# Minibinder design against gamma-butyrobetaine dioxygenase

One loop glutamate stood out on this bacterial gamma-butyrobetaine dioxygenase, because two helices of the starting 90-residue minibinder converged on it. All structures and binding outcomes here came from models, and none was measured.

Target: MITPSGTESPVRPSAIKKIGAAEIQILWSDGHLSTYRASYLRRHCRCALCVDELTGRPRLVPETIPEDLTILSVELVGQYALHFQWSDGHSTGIYPFAQLRALCPCEHCANALREDRSKGPRDAAARE

Starting binder: SRLRRRMVRLRRRLRRRLRGASREEMRRIFREGRREIRRIVREARSSARERIIVRREIYRFIDLLFRELGEGPVVLNFAEELHMLARELQ

Co-folded model of the target and the binder:
Amino acid sequence: MITPSGTESPVRPSAIKKIGAAEIQILWSDGHLSTYRASYLRRHCRCALCVDELTGRPRLVPETIPEDLTILSVELVGQYALHFQWSDGHSTGIYPFAQLRALCPCEHCANALREDRSKGPRDAAARE
Amino acid sequence: SRLRRRMVRLRRRLRRRLRGASREEMRRIFREGRREIRRIVREARSSARERIIVRREIYRFIDLLFRELGEGPVVLNFAEELHMLARELQ
Repeated sequence: MITPSGTESPVRPSAIKKIGAAEIQILWSDGHLSTYRASYLRRHCRCALCVDELTGRPRLVPETIPEDLTILSVELVGQYALHFQWSDGHSTGIYPFAQLRALCPCEHCANALREDRSKGPRDAAARE
Repeated sequence: SRLRRRMVRLRRRLRRRLRGASREEMRRIFREGRREIRRIVREARSSARERIIVRREIYRFIDLLFRELGEGPVVLNFAEELHMLARELQ
């Protein structure tokens, strides 16, 4: 996978704030502001219960995650990740900052992802 | 401290073995590392000073893993297990 030229830099949170029980907001060092719903992040969990660690295939069925999921707690893991306690009892899995930044759901970031994916179906089939 | 030195030596040994390792090899290496770190954590519990020192070394190791090996599922799972061990020292 080729990343965009000259745009990659390590991003770090400048601020992290829970917005009510079901959202978390991160201000990034690049100035970008990301707001994530708990259910959205939970559906992207990459722990061993949610993703087969050897094959990378999903185990999580996203439709089982309730839309009203809440964040019971959030804490830093070293200098590179967050760990969440979710209201569904799930507490495995950590989210590196690079993953969180890439998952930003805002319209700008979502449009950039869609442009990549418009070419990605052939890339997905060729990933073998 | 003796526990600090054990952590540093373990971290160095694991880093060497992880070079070029497949996902399956990393999983085995991480299982061995986890067992040794669990023993170190148990020894550290009785001393407030050792708890702080070992906890700090665990987080240094997690940061190193992400920097050197990336954020694939095998690495993430090990990092989470180390995080839980570090929490036992709080």

The binder's helices 2 and 4 met that glutamate, E53, while helix 3 lay across target residues V77 to A81. Each candidate was built on the reference, the best design up to that point, and compared with it. Swaps always name binder positions.

## The E53 loop and neighboring strands

The first candidate, N77R, replaced a helix 4 asparagine that hydrogen-bonded to target E53. Predicted affinity rose, and this became the reference. The arginine formed a salt bridge with E53 and packed against it and target A48, so its added reach and positive charge probably both helped.

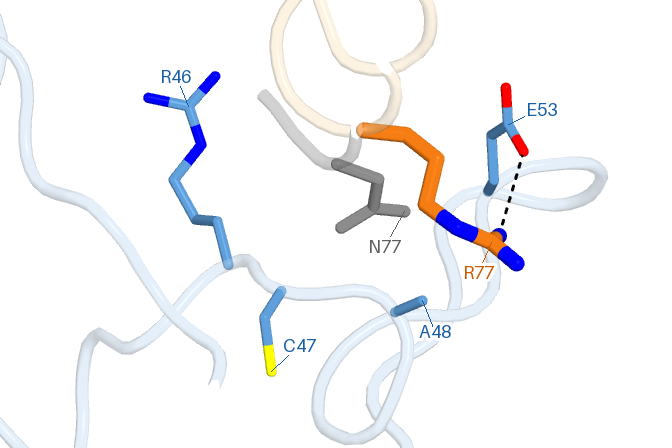
N77R near target R46, C47, A48 and E53, with the old side chain gray, the new one orange and target residues blue. Here and below, any dashes link polar atoms that lie close in one sampled model; the text goes by what most predictions agree on, which may be fewer bonds.

E80Q altered a helix 4 glutamate resting on target C47 and I94. The modelled grip loosened. Glutamine kept I94 and traded C47 for target T92, while binder F66 lost I94, but these shifts offered no clear explanation.

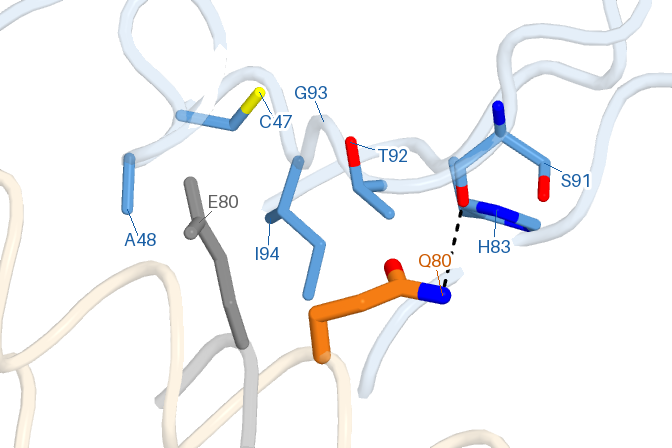
E80Q near target C47, T92, G93 and I94.

Y59R replaced a helix 3 tyrosine lying over target V77 and G78. The predicted interface was likely worse than the reference's. Arginine found no lasting contact, suggesting that a flat ring covered this nonpolar patch better than a flexible, charged chain.

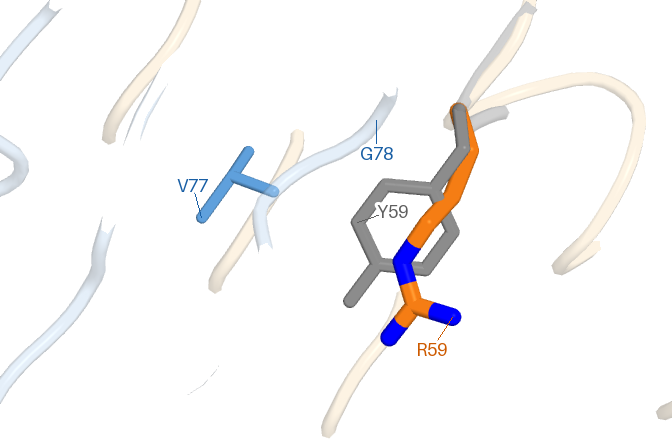
Y59R near target V77 and G78.

P73L changed a proline at the start of helix 4 that only grazed target E53. It appeared beneficial to modelled binding and was carried forward. Leucine packed against target R46, V51 and E53, and binder E71 reached target Q99. The extra nonpolar contact apparently outweighed the loss of binder R77's salt bridge.

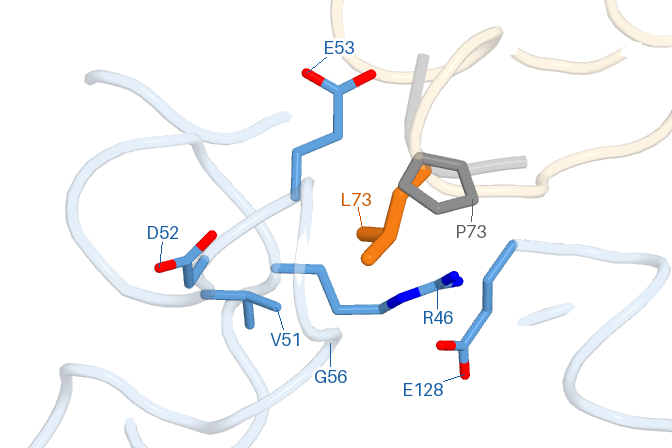
P73L near target R46, V51 and E53.

E71L/G72S changed the loop before helix 4. Binder E71 touched target P96, A98 and Q99, hydrogen-bonding to Q99 and, through its own backbone, to target R46, which binder G72 brushed. In silico, affinity was about unchanged, and the reference stayed. Leucine retained only P96 and serine made no stable contact, so the lost interactions may have contributed little.

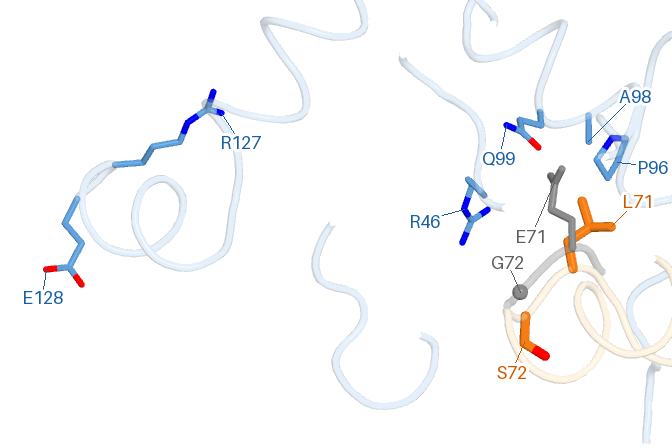
E71L/G72S near target R46, P96, A98 and Q99.

L73T replaced the leucine resting on target R46, V51 and E53. Computed affinity fell. Threonine reached only E53, probably being too short and polar to cover the rest.

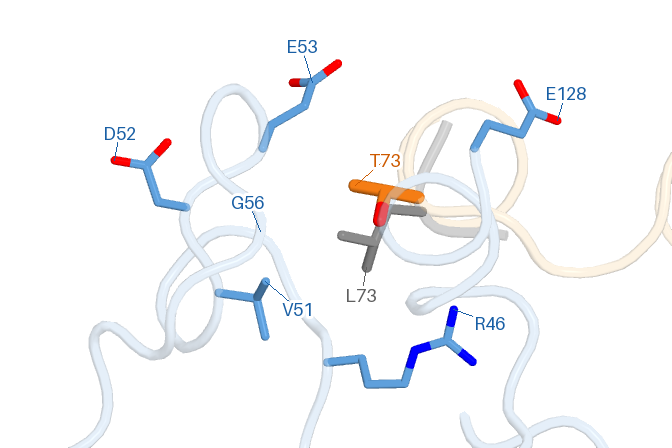
L73T near target R46, V51 and E53.

## Target Y80 and the E53 loop

R67E/A79I changed a helix 3 arginine packed on target Y80 and a helix 4 alanine at the fringe of target I94. The predicted grip tightened, making this the reference. Glutamate kept the packing and added a hydrogen bond to Y80, while isoleucine only skimmed target V77 and I94. Binder R77 regained its salt bridge, and binder H83 hydrogen-bonded to the target's own H83. The new polar contacts plausibly helped, but neither swap could be credited alone.

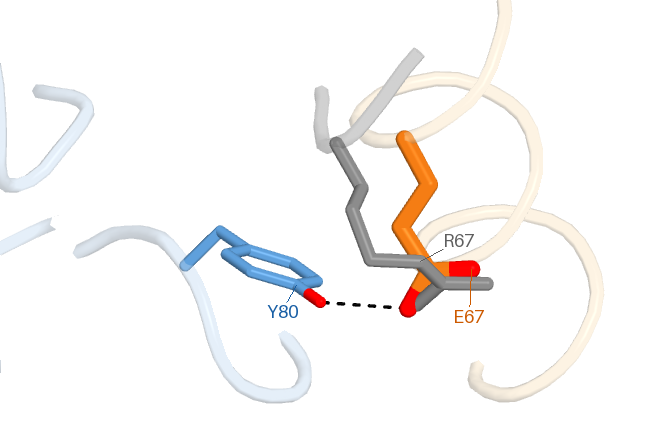
R67E near target Y80.

R23K changed a helix 2 arginine in faint contact with target E53 and L54. The modelled interface was likely on a par with the reference, which was retained. Lysine held no contact, and there had probably been little to lose.

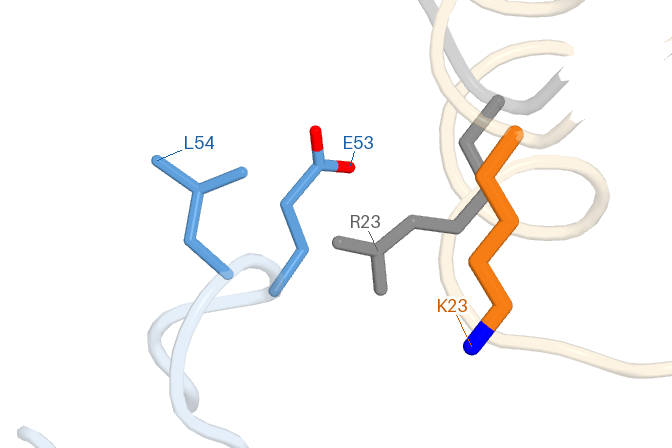
R23K near target E53 and L54.

L73P restored proline in place of the leucine, which now packed on target R46 and E53. It appeared detrimental to predicted binding. Proline touched only the target's terminal E128, and binder E71 lost its backbone bond to R46. The compact ring seemed unable to fill leucine's space.

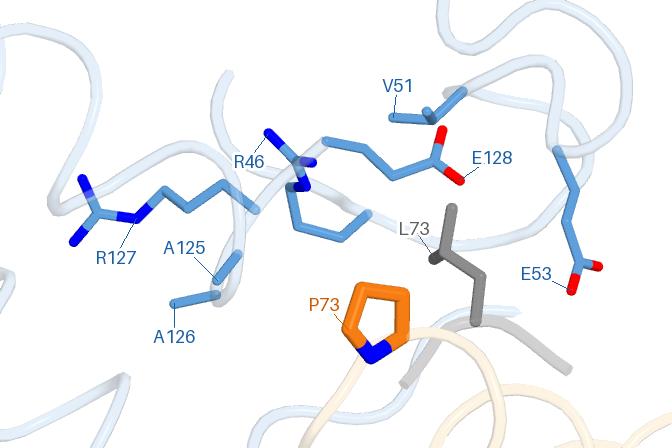
L73P near target R46, E53 and E128.

L73D put an acid in place of the same leucine against target R46 and E53. In silico, affinity dropped. Aspartate scarcely reached E53 and formed no salt bridge with R46, which binder L76 also left. Its shortness, and perhaps repulsion from E53, could account for this.

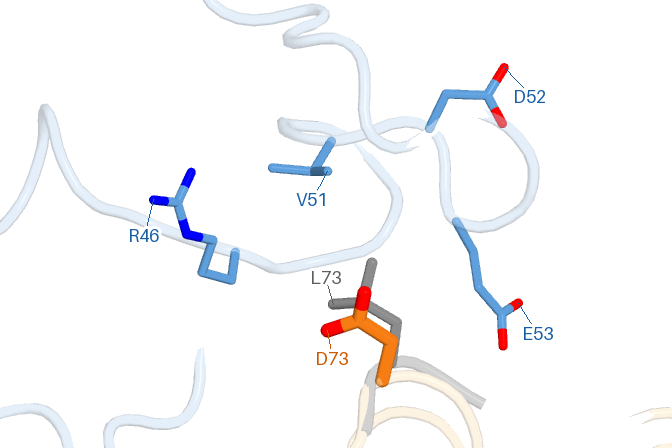
L73D near target R46, V51 and E53.

## Target Q79 and E75

D63A trimmed a helix 3 aspartate that hydrogen-bonded to the backbone and side chain of target Q79 and packed on Q79 and target Y80. Predicted affinity fell sharply. Alanine kept only the Y80 contact, while binder I62 and F66 lost target V77 and A81, respectively. The hydrogen bonds had probably held this stretch of helix in place.

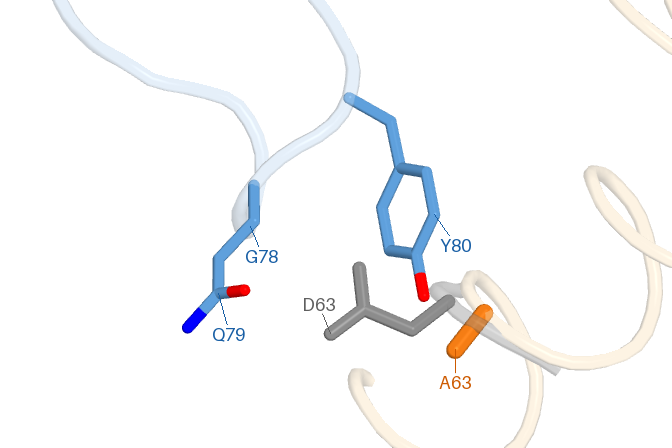
D63A near target G78, Q79 and Y80.

I79F/R87Q altered two helix 4 residues: the isoleucine skimming target V77 and I94, and an arginine that formed a salt bridge with target E75 and packed on target H83. The modelled grip weakened. Phenylalanine only brushed I94, glutamine made a hydrogen bond to E75, and the bond between the two H83 residues disappeared. Either the lost charge pair or the bulkier ring could have been responsible.

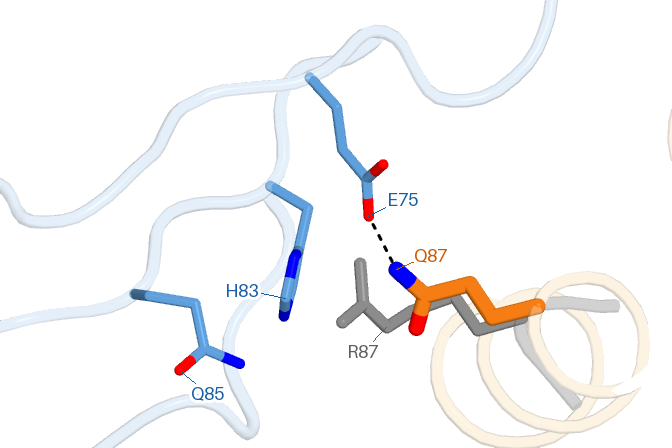
R87Q near target E75, H83 and Q85.

## Around target R46 and Q79

E71M/L73M replaced the loop glutamate, which touched target P96 and bonded to R46 through its backbone, and the leucine on target R46 and E53. The predicted interface was likely poorer. Binder M71 packed on target P96 and A98, and binder M73 on target V51 and E53. Both positions lost R46, as did binder L76, which may explain the result without singling out either swap.

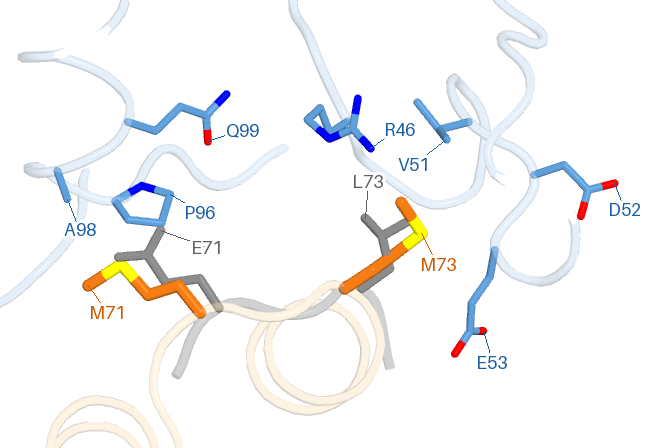
E71M/L73M near target R46, V51, E53, P96 and A98.

R56E/D63N changed a helix 3 arginine with no lasting target contact and the aspartate bonded to target Q79. The pair appeared inconsequential for modelled binding and was not kept. Binder E56 also stayed clear of the target, while asparagine preserved the packing and the bond to Q79's backbone, losing the one to its side chain. Set beside alanine, this suggested that the backbone bond mattered more than the charge, although compensation by R56E remained possible.

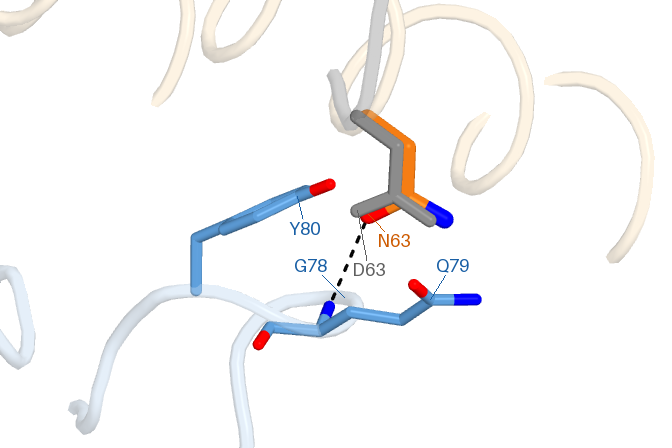
D63N near target G78, Q79 and Y80.

E80V replaced the glutamate on target C47 and I94. In silico, affinity held about level, and the reference stood. Valine kept only I94. Glutamine had also given up the charge and C47 yet fared worse, on an earlier reference, so neither loss explained both results.

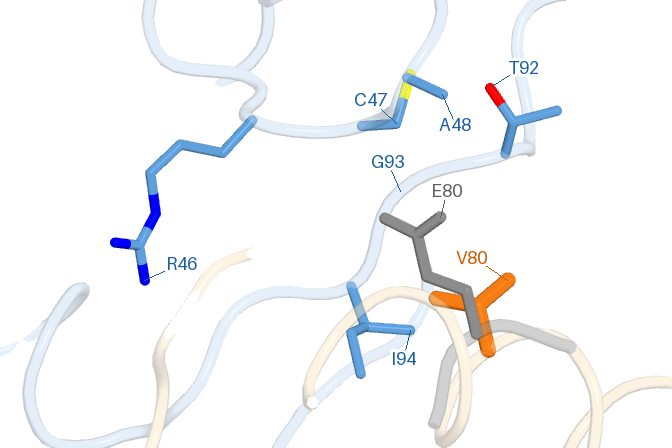
E80V near target C47, T92, G93 and I94.

L73A shortened the leucine packed on target R46 and E53. Computed affinity decreased. Alanine hardly met E53, and binder E71 and L76 both lost R46, again suggesting that leucine's bulk supported neighboring contacts.

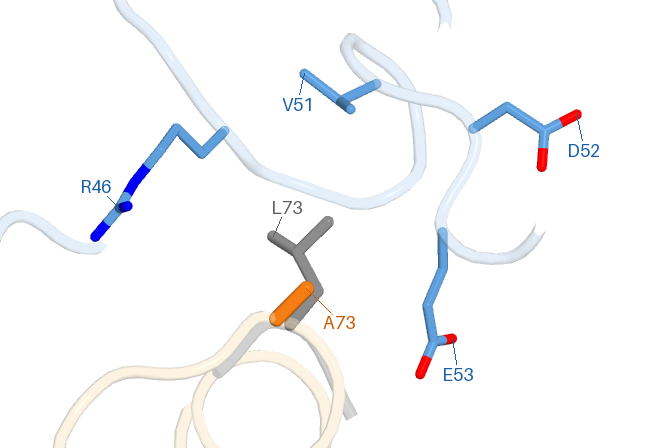
L73A near target R46, V51 and E53.

## The resulting interface

The best design carried R67E/P73L/N77R/A79I. It was predicted to bind far better than the starting binder, with a confidently modelled interface.

Final binder: SRLRRRMVRLRRRLRRRLRGASREEMRRIFREGRREIRRIVREARSSARERIIVRREIYRFIDLLFEELGEGLVVLRFIEELHMLARELQ

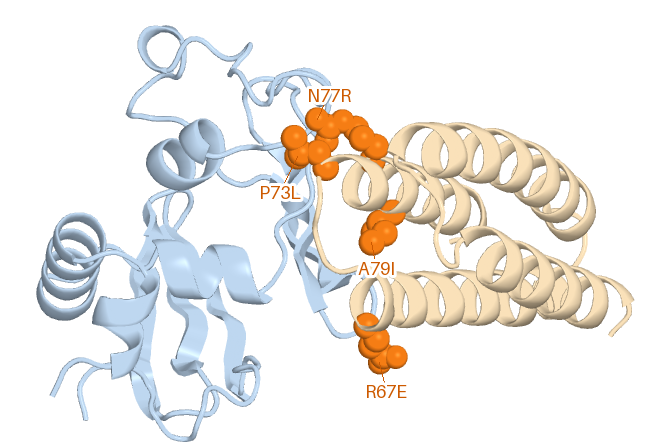
The whole final complex, with the target pale blue, the binder pale orange and side chains that differ from the start as orange spheres.

The predictions favored a hydrogen-bonding side chain at binder position 63, aspartate or possibly asparagine, facing the backbone of target Q79. They also favored leucine at 73 against target R46 and E53, arginine at 77 opposite E53, and tyrosine at 59 over target V77. Binder E67 beside target Y80, I79, and R87 opposite target E75 had support only from paired swaps. Binder F66, L76 and H83 supplied further packing but were never varied.

Binder positions 23, 56, 71 and 72 looked more tolerant, and 80 accepted valine but not glutamine. The clearest things to avoid in the models were alanine at 63, arginine at 59, and small or polar residues at 73.